# Tuning a nanobody against a tRNA methyltransferase

The target is tRNA1Val (adenine37-N6)-methyltransferase from Hydrotalea, or possibly one domain of it. The site combines helices and strands, with hydrophobic side chains lying among charged ones.

Target sequence: MKVCTDACLFGAILANYLQKQKLNSLADIGTGTGLLSLMVAQKNKCLIDAYEIDENAALQAEQNFNRSPWHAQLRLIKGNIKTLHINKSYDWIICNPPFYENSLKSNNQHKNIAMHSQELLLEDVLNICNKCLNEQGKFAVLLPYFRSTAFISMAHQKKFFLEYKMDVKPSPKHHFFRAICIFSKQPTPLLADDTLTIREVNNNYTLPFTELLKDYYLFL

Starting nanobody: EVQLLESGGGLVQPGGSLRLSCAASGRTSSISAMGWFRQAPGKGREFVATIRVKRDITYYGDSVKGRFTISRDNSKNTAYLQMNSLRAEDTAVYYCAAALFSFLPDRRPEDFTYWGQGTQVTVSS

Predicted structure:
Amino acid sequence: MKVCTDACLFGAILANYLQKQKLNSLADIGTGTGLLSLMVAQKNKCLIDAYEIDENAALQAEQNFNRSPWHAQLRLIKGNIKTLHINKSYDWIICNPPFYENSLKSNNQHKNIAMHSQELLLEDVLNICNKCLNEQGKFAVLLPYFRSTAFISMAHQKKFFLEYKMDVKPSPKHHFFRAICIFSKQPTPLLADDTLTIREVNNNYTLPFTELLKDYYLFL
Amino acid sequence: EVQLLESGGGLVQPGGSLRLSCAASGRTSSISAMGWFRQAPGKGREFVATIRVKRDITYYGDSVKGRFTISRDNSKNTAYLQMNSLRAEDTAVYYCAAALFSFLPDRRPEDFTYWGQGTQVTVSS
């Protein structure tokens, strides 16, 4: 479950943020086993199309959707979203793009080369959003913190405007490691930003973290 | 475990000015925004103003825009509400509130986790 902490945090923020939004349709790009889609559906009535290229993950996500109380809101779409013909516009797009957080320092260049042909790149997310969001549409992304400034600049060049940002660190003694960003197709200044620390020095979860996750019955 | 203590309320004539203060204590590093709400008798809590801790971004209710100014002292964990050009309809109990997140727009009482006990402001001739 250690891989799920930042994904669970992202899902909880999205589920709460979306309650204040008008939306009927949402796409979850690279849904994996469906975690973000399930968390959003728990608090929001929107219809969710969850896209996943990996066959095993897609099968697991579909099983998870069918077993959930929200199955009527959730649809799995198996395939490569970069090549699928998508003729619909979404009110929202969410994405936790895959990245490899391996500790092997000597392999960073090799991983970049090996991933080039099949990976969903951050630039691909922007191209998909440009094609698939309606004019009032918004999208949210979970990013490595190191990549966030460059991605925000790239998004602005493509006329996506940062509306909200949350910078996340594991504890007070750590550097920021994740950023959650929400963008609008309509021009907007940055309307709010937050910082969140997951754990206190004593290794207990912080109050903001537990408040966000309390309804999801995790380790609270 | 954040405690909020308001001060600065009182009686003032129409057209006058008053400055409210809200001192936060306890686990204040968890606060992302501070704000003010008010409640007249028989009414719900009305949004007055908010300020985000990180960037000092402010928002105001329509009825006070241009007359009230929210500000913050970074070193004291204190928010201030400068109220100018006061009117009889500004009479209310003013509550300080603190939020753990600055989700947009946070103009509803349910978006705030901590509340002060309130301070009375009375505007009368």

Numbering is sequential along each chain rather than by an antibody scheme. Every structure here, and every gain, loss or tie, is computed rather than measured. Each round mutates the binder's template, the best design so far.

## Round 1: S32T, R55K, L100D, F103H

S32 hydrogen-bonds to target D194, and R55 forms a salt bridge with target D193. L100 rests on target L207 and E211, and F103 on target I13, Y17 and Y164. What follows when all four change?

Result: Binding is predicted to diminish, so the template stays. The pose shifts, T32, K55 and D100 hold no steady contacts, and H103 lies against target K20. Placing aspartate near acidic target E211 may contribute.

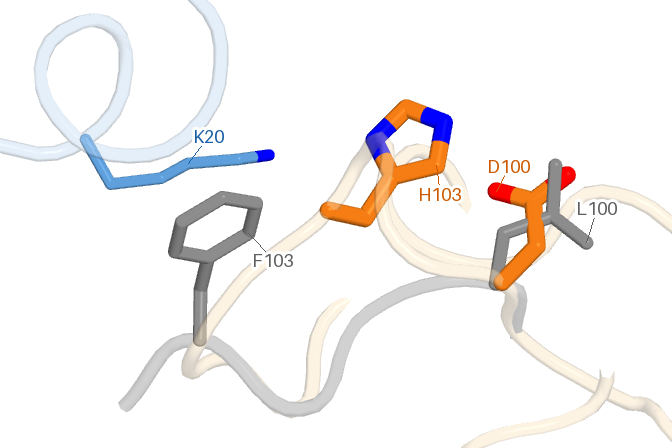
F103H and L100D near target K20, with the old binder laid onto the new pose, old side chains gray, new ones orange and target residues blue. Throughout, dashed lines are the polar contacts of just the one model drawn; the description keeps to bonds found in a majority of the models.

## Round 2: R55S, F103W, D106E, R108E

Besides R55 and F103, this round changes D106, which grazes target K20, and R108, whose positive charge sits near that lysine. Does reversing the charge matter?

Result: The score is about level, and the template stands. S55 loses its contacts, E106 and E108 make little or none, and W103 meets target I13, N16 and L212. Gains and losses may cancel.

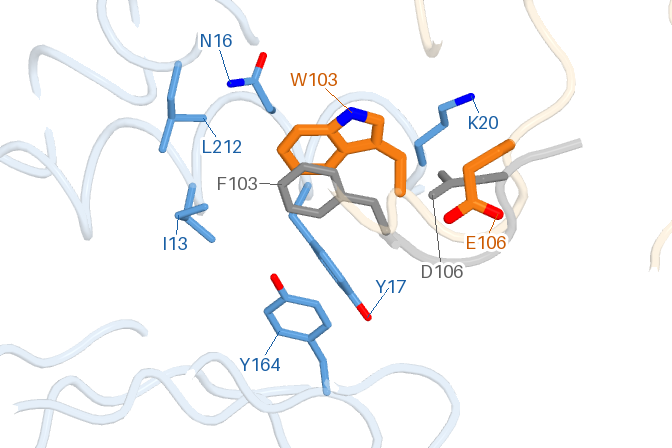
F103W and D106E with target I13, N16, K20 and L212.

## Round 3: F103Y, D111W

F103, against target I13, Y17 and Y164, acquires a hydroxyl, while D111 gives up its salt bridge with target K20. How does the trade work out?

Result: Predicted binding hardly moves, and neither mutation is kept. Y103 retains those neighbors and hydrogen-bonds to target N16, while W111 packs against target N16 and Q19, perhaps offsetting the lost bridge.

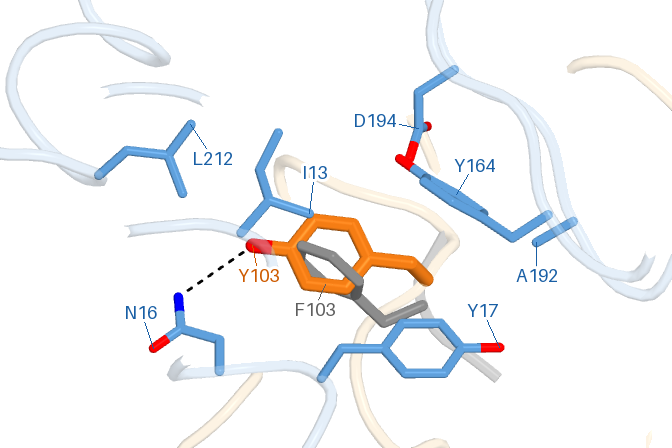
F103Y with target I13, N16, Y17 and Y164.

## Round 4: R27Y, F101D

R27 pairs with target E200, and F101 nestles among target M166, L196, P208 and L212. What do tyrosine and aspartate do there?

Result: The variant is far inferior by the score and is dropped. No reliable complex emerges. Burying a charge in a hydrophobic patch is a plausible cause, as is losing the salt bridge.

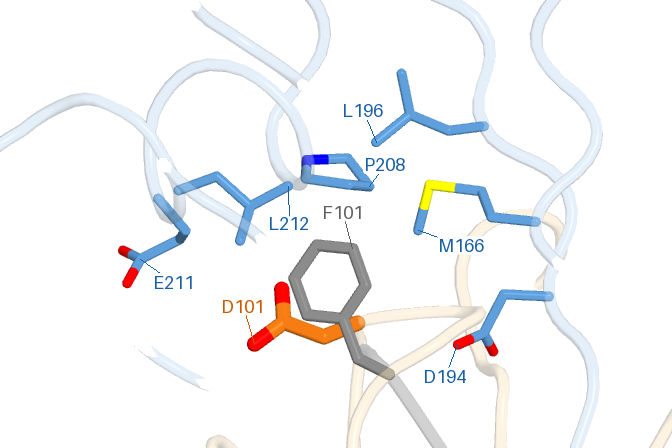
F101D with target M166, L196, P208 and L212, the variant laid onto the earlier design's pose.

## Round 5: R27K, R55Y, D106Q

R27 and R55 bridge to target E200 and D193 respectively, and D106 skims target K20. What if only position 27 stays charged?

Result: Predicted binding diminishes sharply, leaving the template unchanged. Without a trustworthy pose, the cause is unclear. Losing the charge at 55 seems insufficient, since round 2 tolerates that.

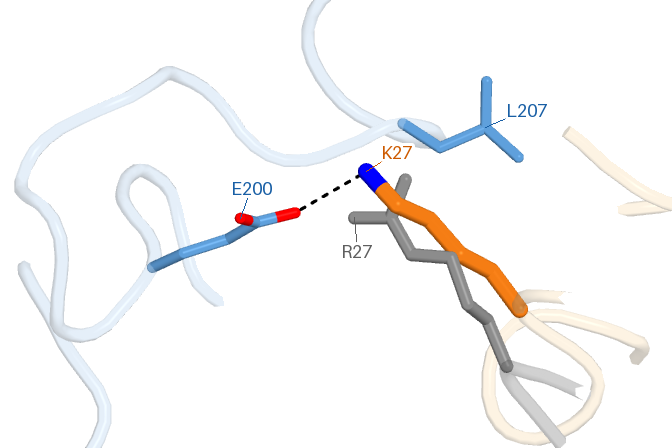
R27K with target E200 and L207.

## Round 6: R55L, L100T, S102L

R55 contacts target L190 and D193, L100 covers target L207 and E211, and S102 hydrogen-bonds to target D193 and D194. How does redistributing leucines fare?

Result: This design is far inferior by the score and is discarded. Its placement is uncertain, though lost polar bonds and reduced packing at 100 could both contribute.

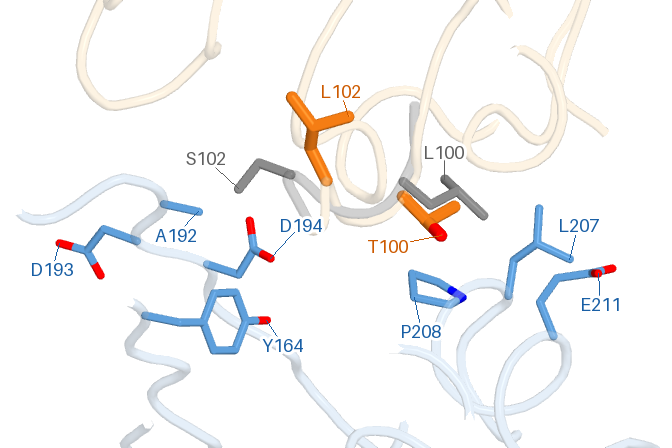
S102L and L100T with target D193, D194, L207 and E211.

## Round 7: S32K, F101N, S102V, F103L

S32 and S102 hydrogen-bond to target D194, while F101 and F103 fill the hydrophobic patches around target L212 and Y17. What happens without these hydroxyls and rings?

Result: The combination is predicted to boost binding and becomes the template. K32 forms a salt bridge with target D194, and N101 hydrogen-bonds to the backbone of target P208. V102 bonds through its backbone to target Y164 and D194, and L103 packs against target Y17 and Y164. Better polar pairing may outweigh the lost rings, though no mutation is tested alone.

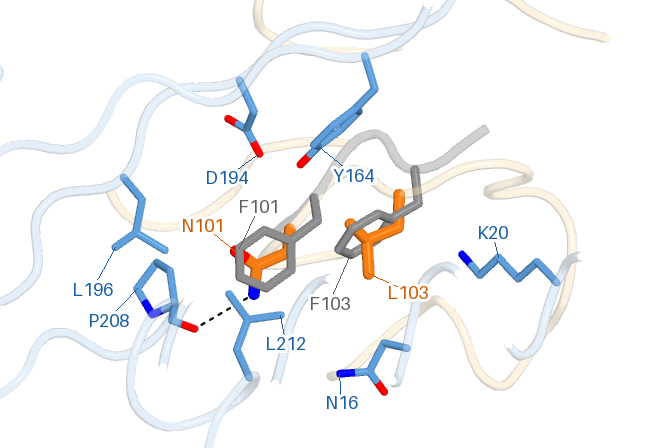
F103L and F101N with target K20, Y164, P208 and L212.

## Round 8: R52Q, K54R

In CDR2, R52 hydrogen-bonds to the backbone of target L191, and K54 pairs with target D193. What do glutamine and arginine offer?

Result: The pair is superior by the score, and both carry forward. Q52 bonds to the backbone of target L191 and D193. R54 bridges target D167 and D193 and bonds to the backbone of target D194. Arginine's broad charged tip probably suits this acidic cluster, although K32 loses its salt bridge.

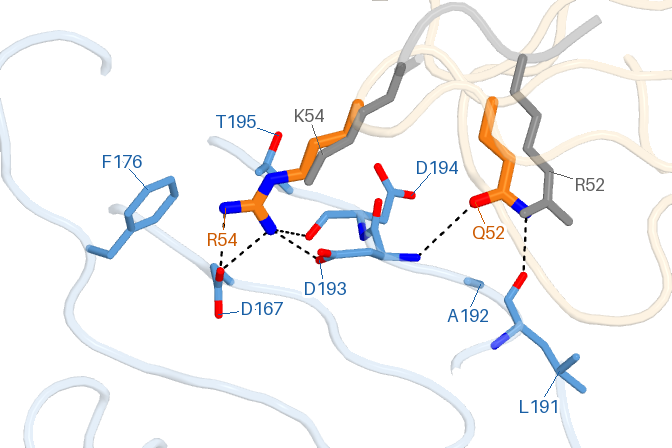
K54R and R52Q with target D167, L191, D193 and D194.

## Round 9: R54Y, V102I, L103V

R54 engages target D167 and D193, V102 holds target D194, and L103 now touches target N16 and K20. How do different hydrophobic shapes fit?

Result: A steep drop in predicted binding leaves the template in place. Y54 and I102 still pack, but the salt bridges at 54 and backbone bond at 102 disappear, and V103 loses steady contact. Packing apparently cannot replace those interactions.

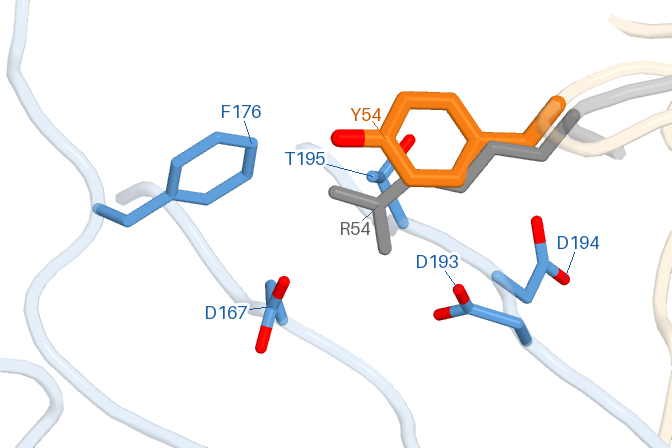
R54Y with target D167, D193, D194 and T195.

## Round 10: I57T, P105G

I57 leans on target A192, and P105 packs against and backbone-bonds to target K20. What comes of smaller residues?

Result: They are predicted to diminish binding greatly and are not kept. T57 disengages, G105 only brushes target K20, and Q52 loses its hold on target A192 and D193. Glycine may also loosen CDR3.

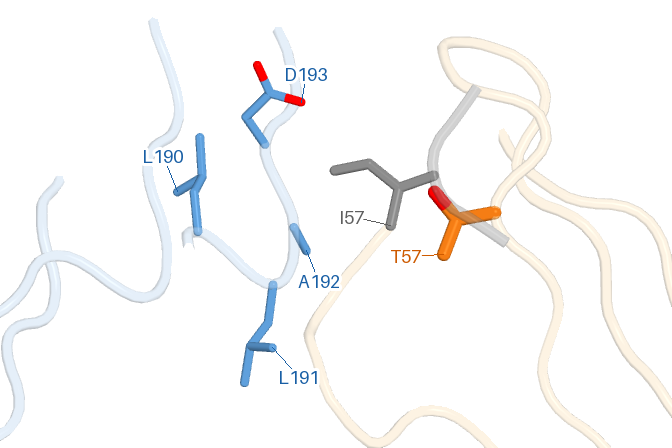
I57T with target L190, L191, A192 and D193.

## Round 11: R54N, N101I, L103Q, L104M

R54 bridges target D167 and D193, N101 bonds to target P208, L103 meets target N16 and K20, and L104 covers target Y17, L191 and A192. What does reshuffling polarity achieve?

Result: By the score it is far inferior, so the template remains. Q103 hydrogen-bonds to target N16 and M104 adds target Y164. However, N54 forms no salt bridge and I101 no hydrogen bond, which may explain the decline.

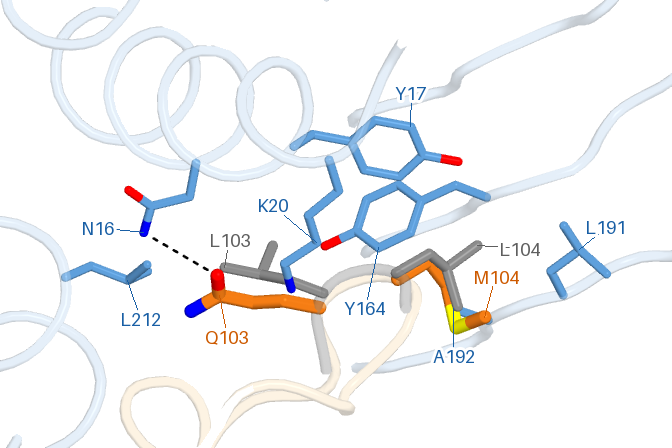
L104M and L103Q with target N16, Y17, Y164 and L191.

## Round 12: I57V, L103R, Y114H

I57 touches target A192, L103 lies by target N16 and K20, and Y114 grazes target L207. How is this trio received?

Result: Predicted binding falls sharply, with no dependable pose, and the trio is dropped. Repulsion between R103 and target K20 is one possibility.

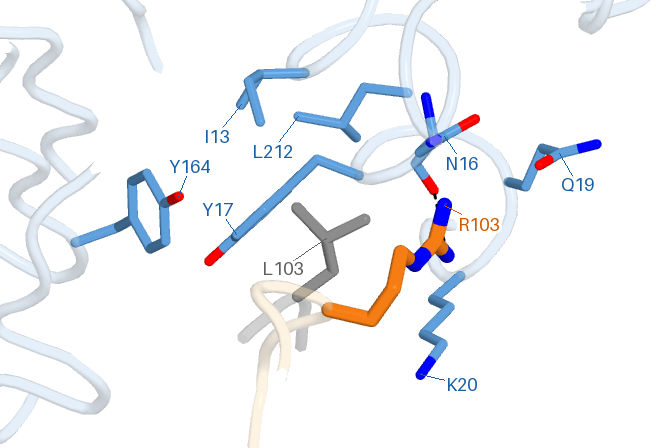
L103R with target N16, Y17 and K20.

## Round 13: L100W, L103S

L100 sits on target L207, P208 and E211, and L103 by target N16 and K20. What if one grows and the other shrinks?

Result: The variant is far inferior by the score, and both leucines stay. W100 keeps target L207 and P208, but R27 and S30 lose contacts, and S103 scarcely reaches the target. Tryptophan may crowd CDR1 while serine leaves a gap.

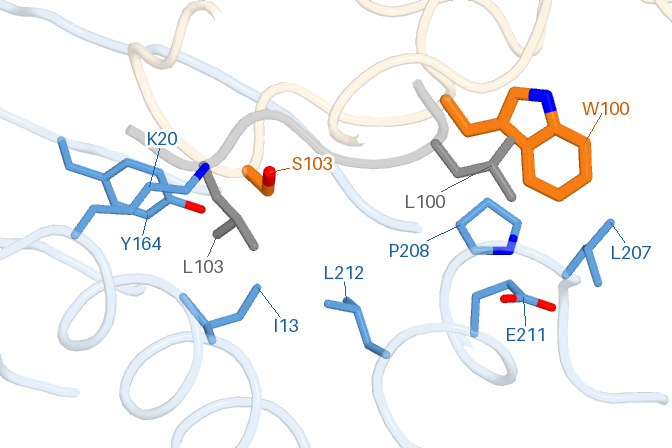
L100W and L103S with target K20, Y164, L207 and P208.

## Round 14: V53F, L104G, D106N

V53 has no steady contact, L104 packs against target Y17, L191 and A192, and D106 now pairs with target K20. Where do these mutations lead?

Result: Together they are predicted to boost binding, giving a new template. Their own contacts do not explain it, since F53, G104 and N106 make little or none. CDR3 may settle differently: N101 gains a hydrogen bond to target E211, and K32 regains its bridge to target D194.

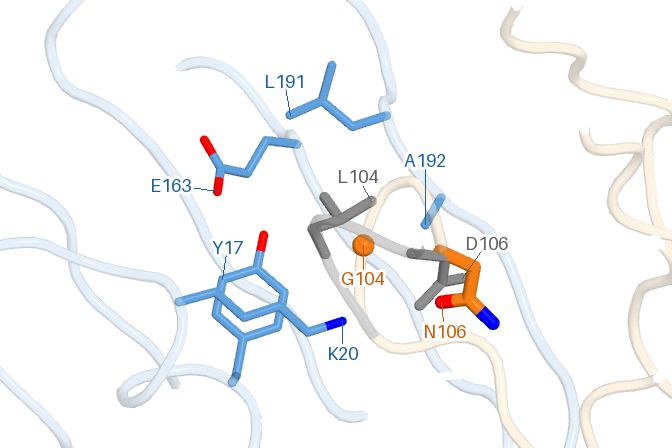
L104G and D106N with target Y17, K20, L191 and A192.

## Round 15: P105L, E110D

Neither P105 nor E110 steadily touches the target in this template. Does changing them register?

Result: The variant is inferior by the score and is set aside. L105 reaches target L191, but K32 loses its salt bridge and N101 its bond to target P208. As round 10 also suggests, proline may shape the loop.

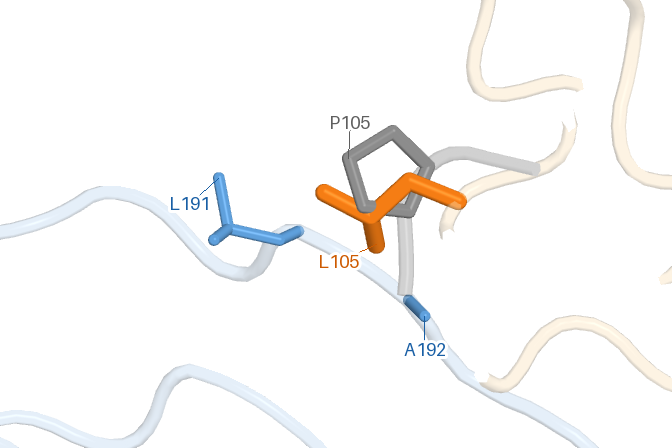
P105L with target L191 and A192.

## Round 16: R27Y, R54K, I57L, D111S

R27 pairs with target E200, R54 with target D167 and D193, and D111 with target K20, while I57 skims target L190 to D193. What is the net effect?

Result: Binding is predicted to diminish, and the template holds. K54 keeps its salt bridges but not the backbone bond to target D194, and L57 stays peripheral. Y27 and S111 lose their bridges, probably adding to the cost.

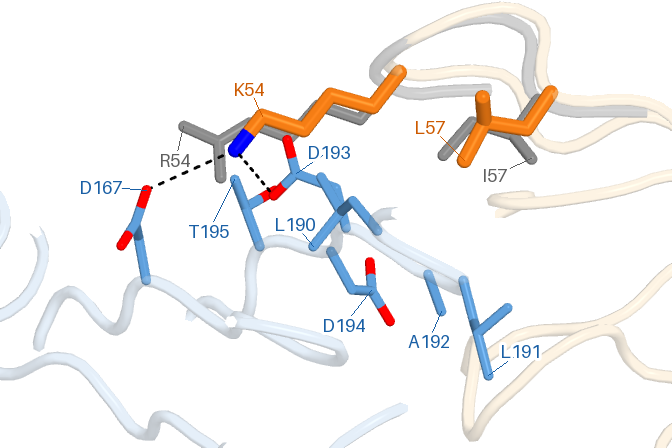
R54K and I57L with target D167, L191, D193 and D194.

## The final design and the target's preferences

The best design comes from round 14 and carries S32K, R52Q, V53F, K54R, F101N, S102V, F103L, L104G and D106N. It is far superior to the start by the score, with a confidently predicted interface.

Final nanobody: EVQLLESGGGLVQPGGSLRLSCAASGRTSSIKAMGWFRQAPGKGREFVATIQFRRDITYYGDSVKGRFTISRDNSKNTAYLQMNSLRAEDTAVYYCAAALNVLGPNRRPEDFTYWGQGTQVTVSS

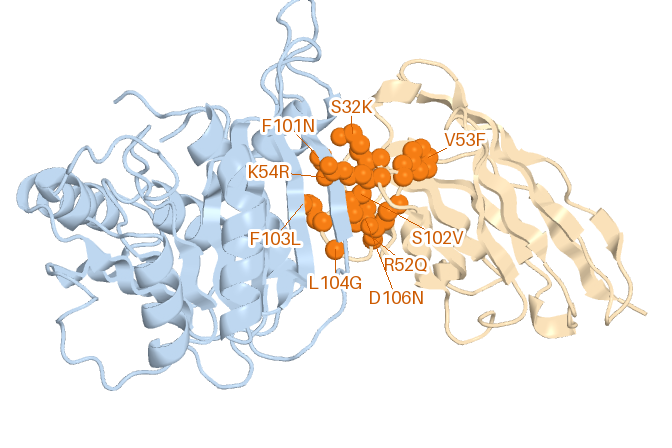
The final complex, with the target pale blue, the binder pale orange and side chains that differ from the start as orange spheres.

The predictions favor positive side chains facing the target's acids: binder K32 at target D194, R54 at target D167 and D193, and R27 at target E200. Binder Q52 supplies hydrogen bonds to the neighboring target backbone.

In CDR3, they favor medium hydrophobic residues, with L100 on target L207 and P208, V102 along target A192 and D194, and L103 against target I13, N16 and L212. Neutral, polar N101 suits target P208 and E211, while P105 may support the loop's shape.

They disfavor charge at 100, 101 or 103, an uncharged 54, and small residues at 103. Because every round combines mutations, these preferences remain inferences.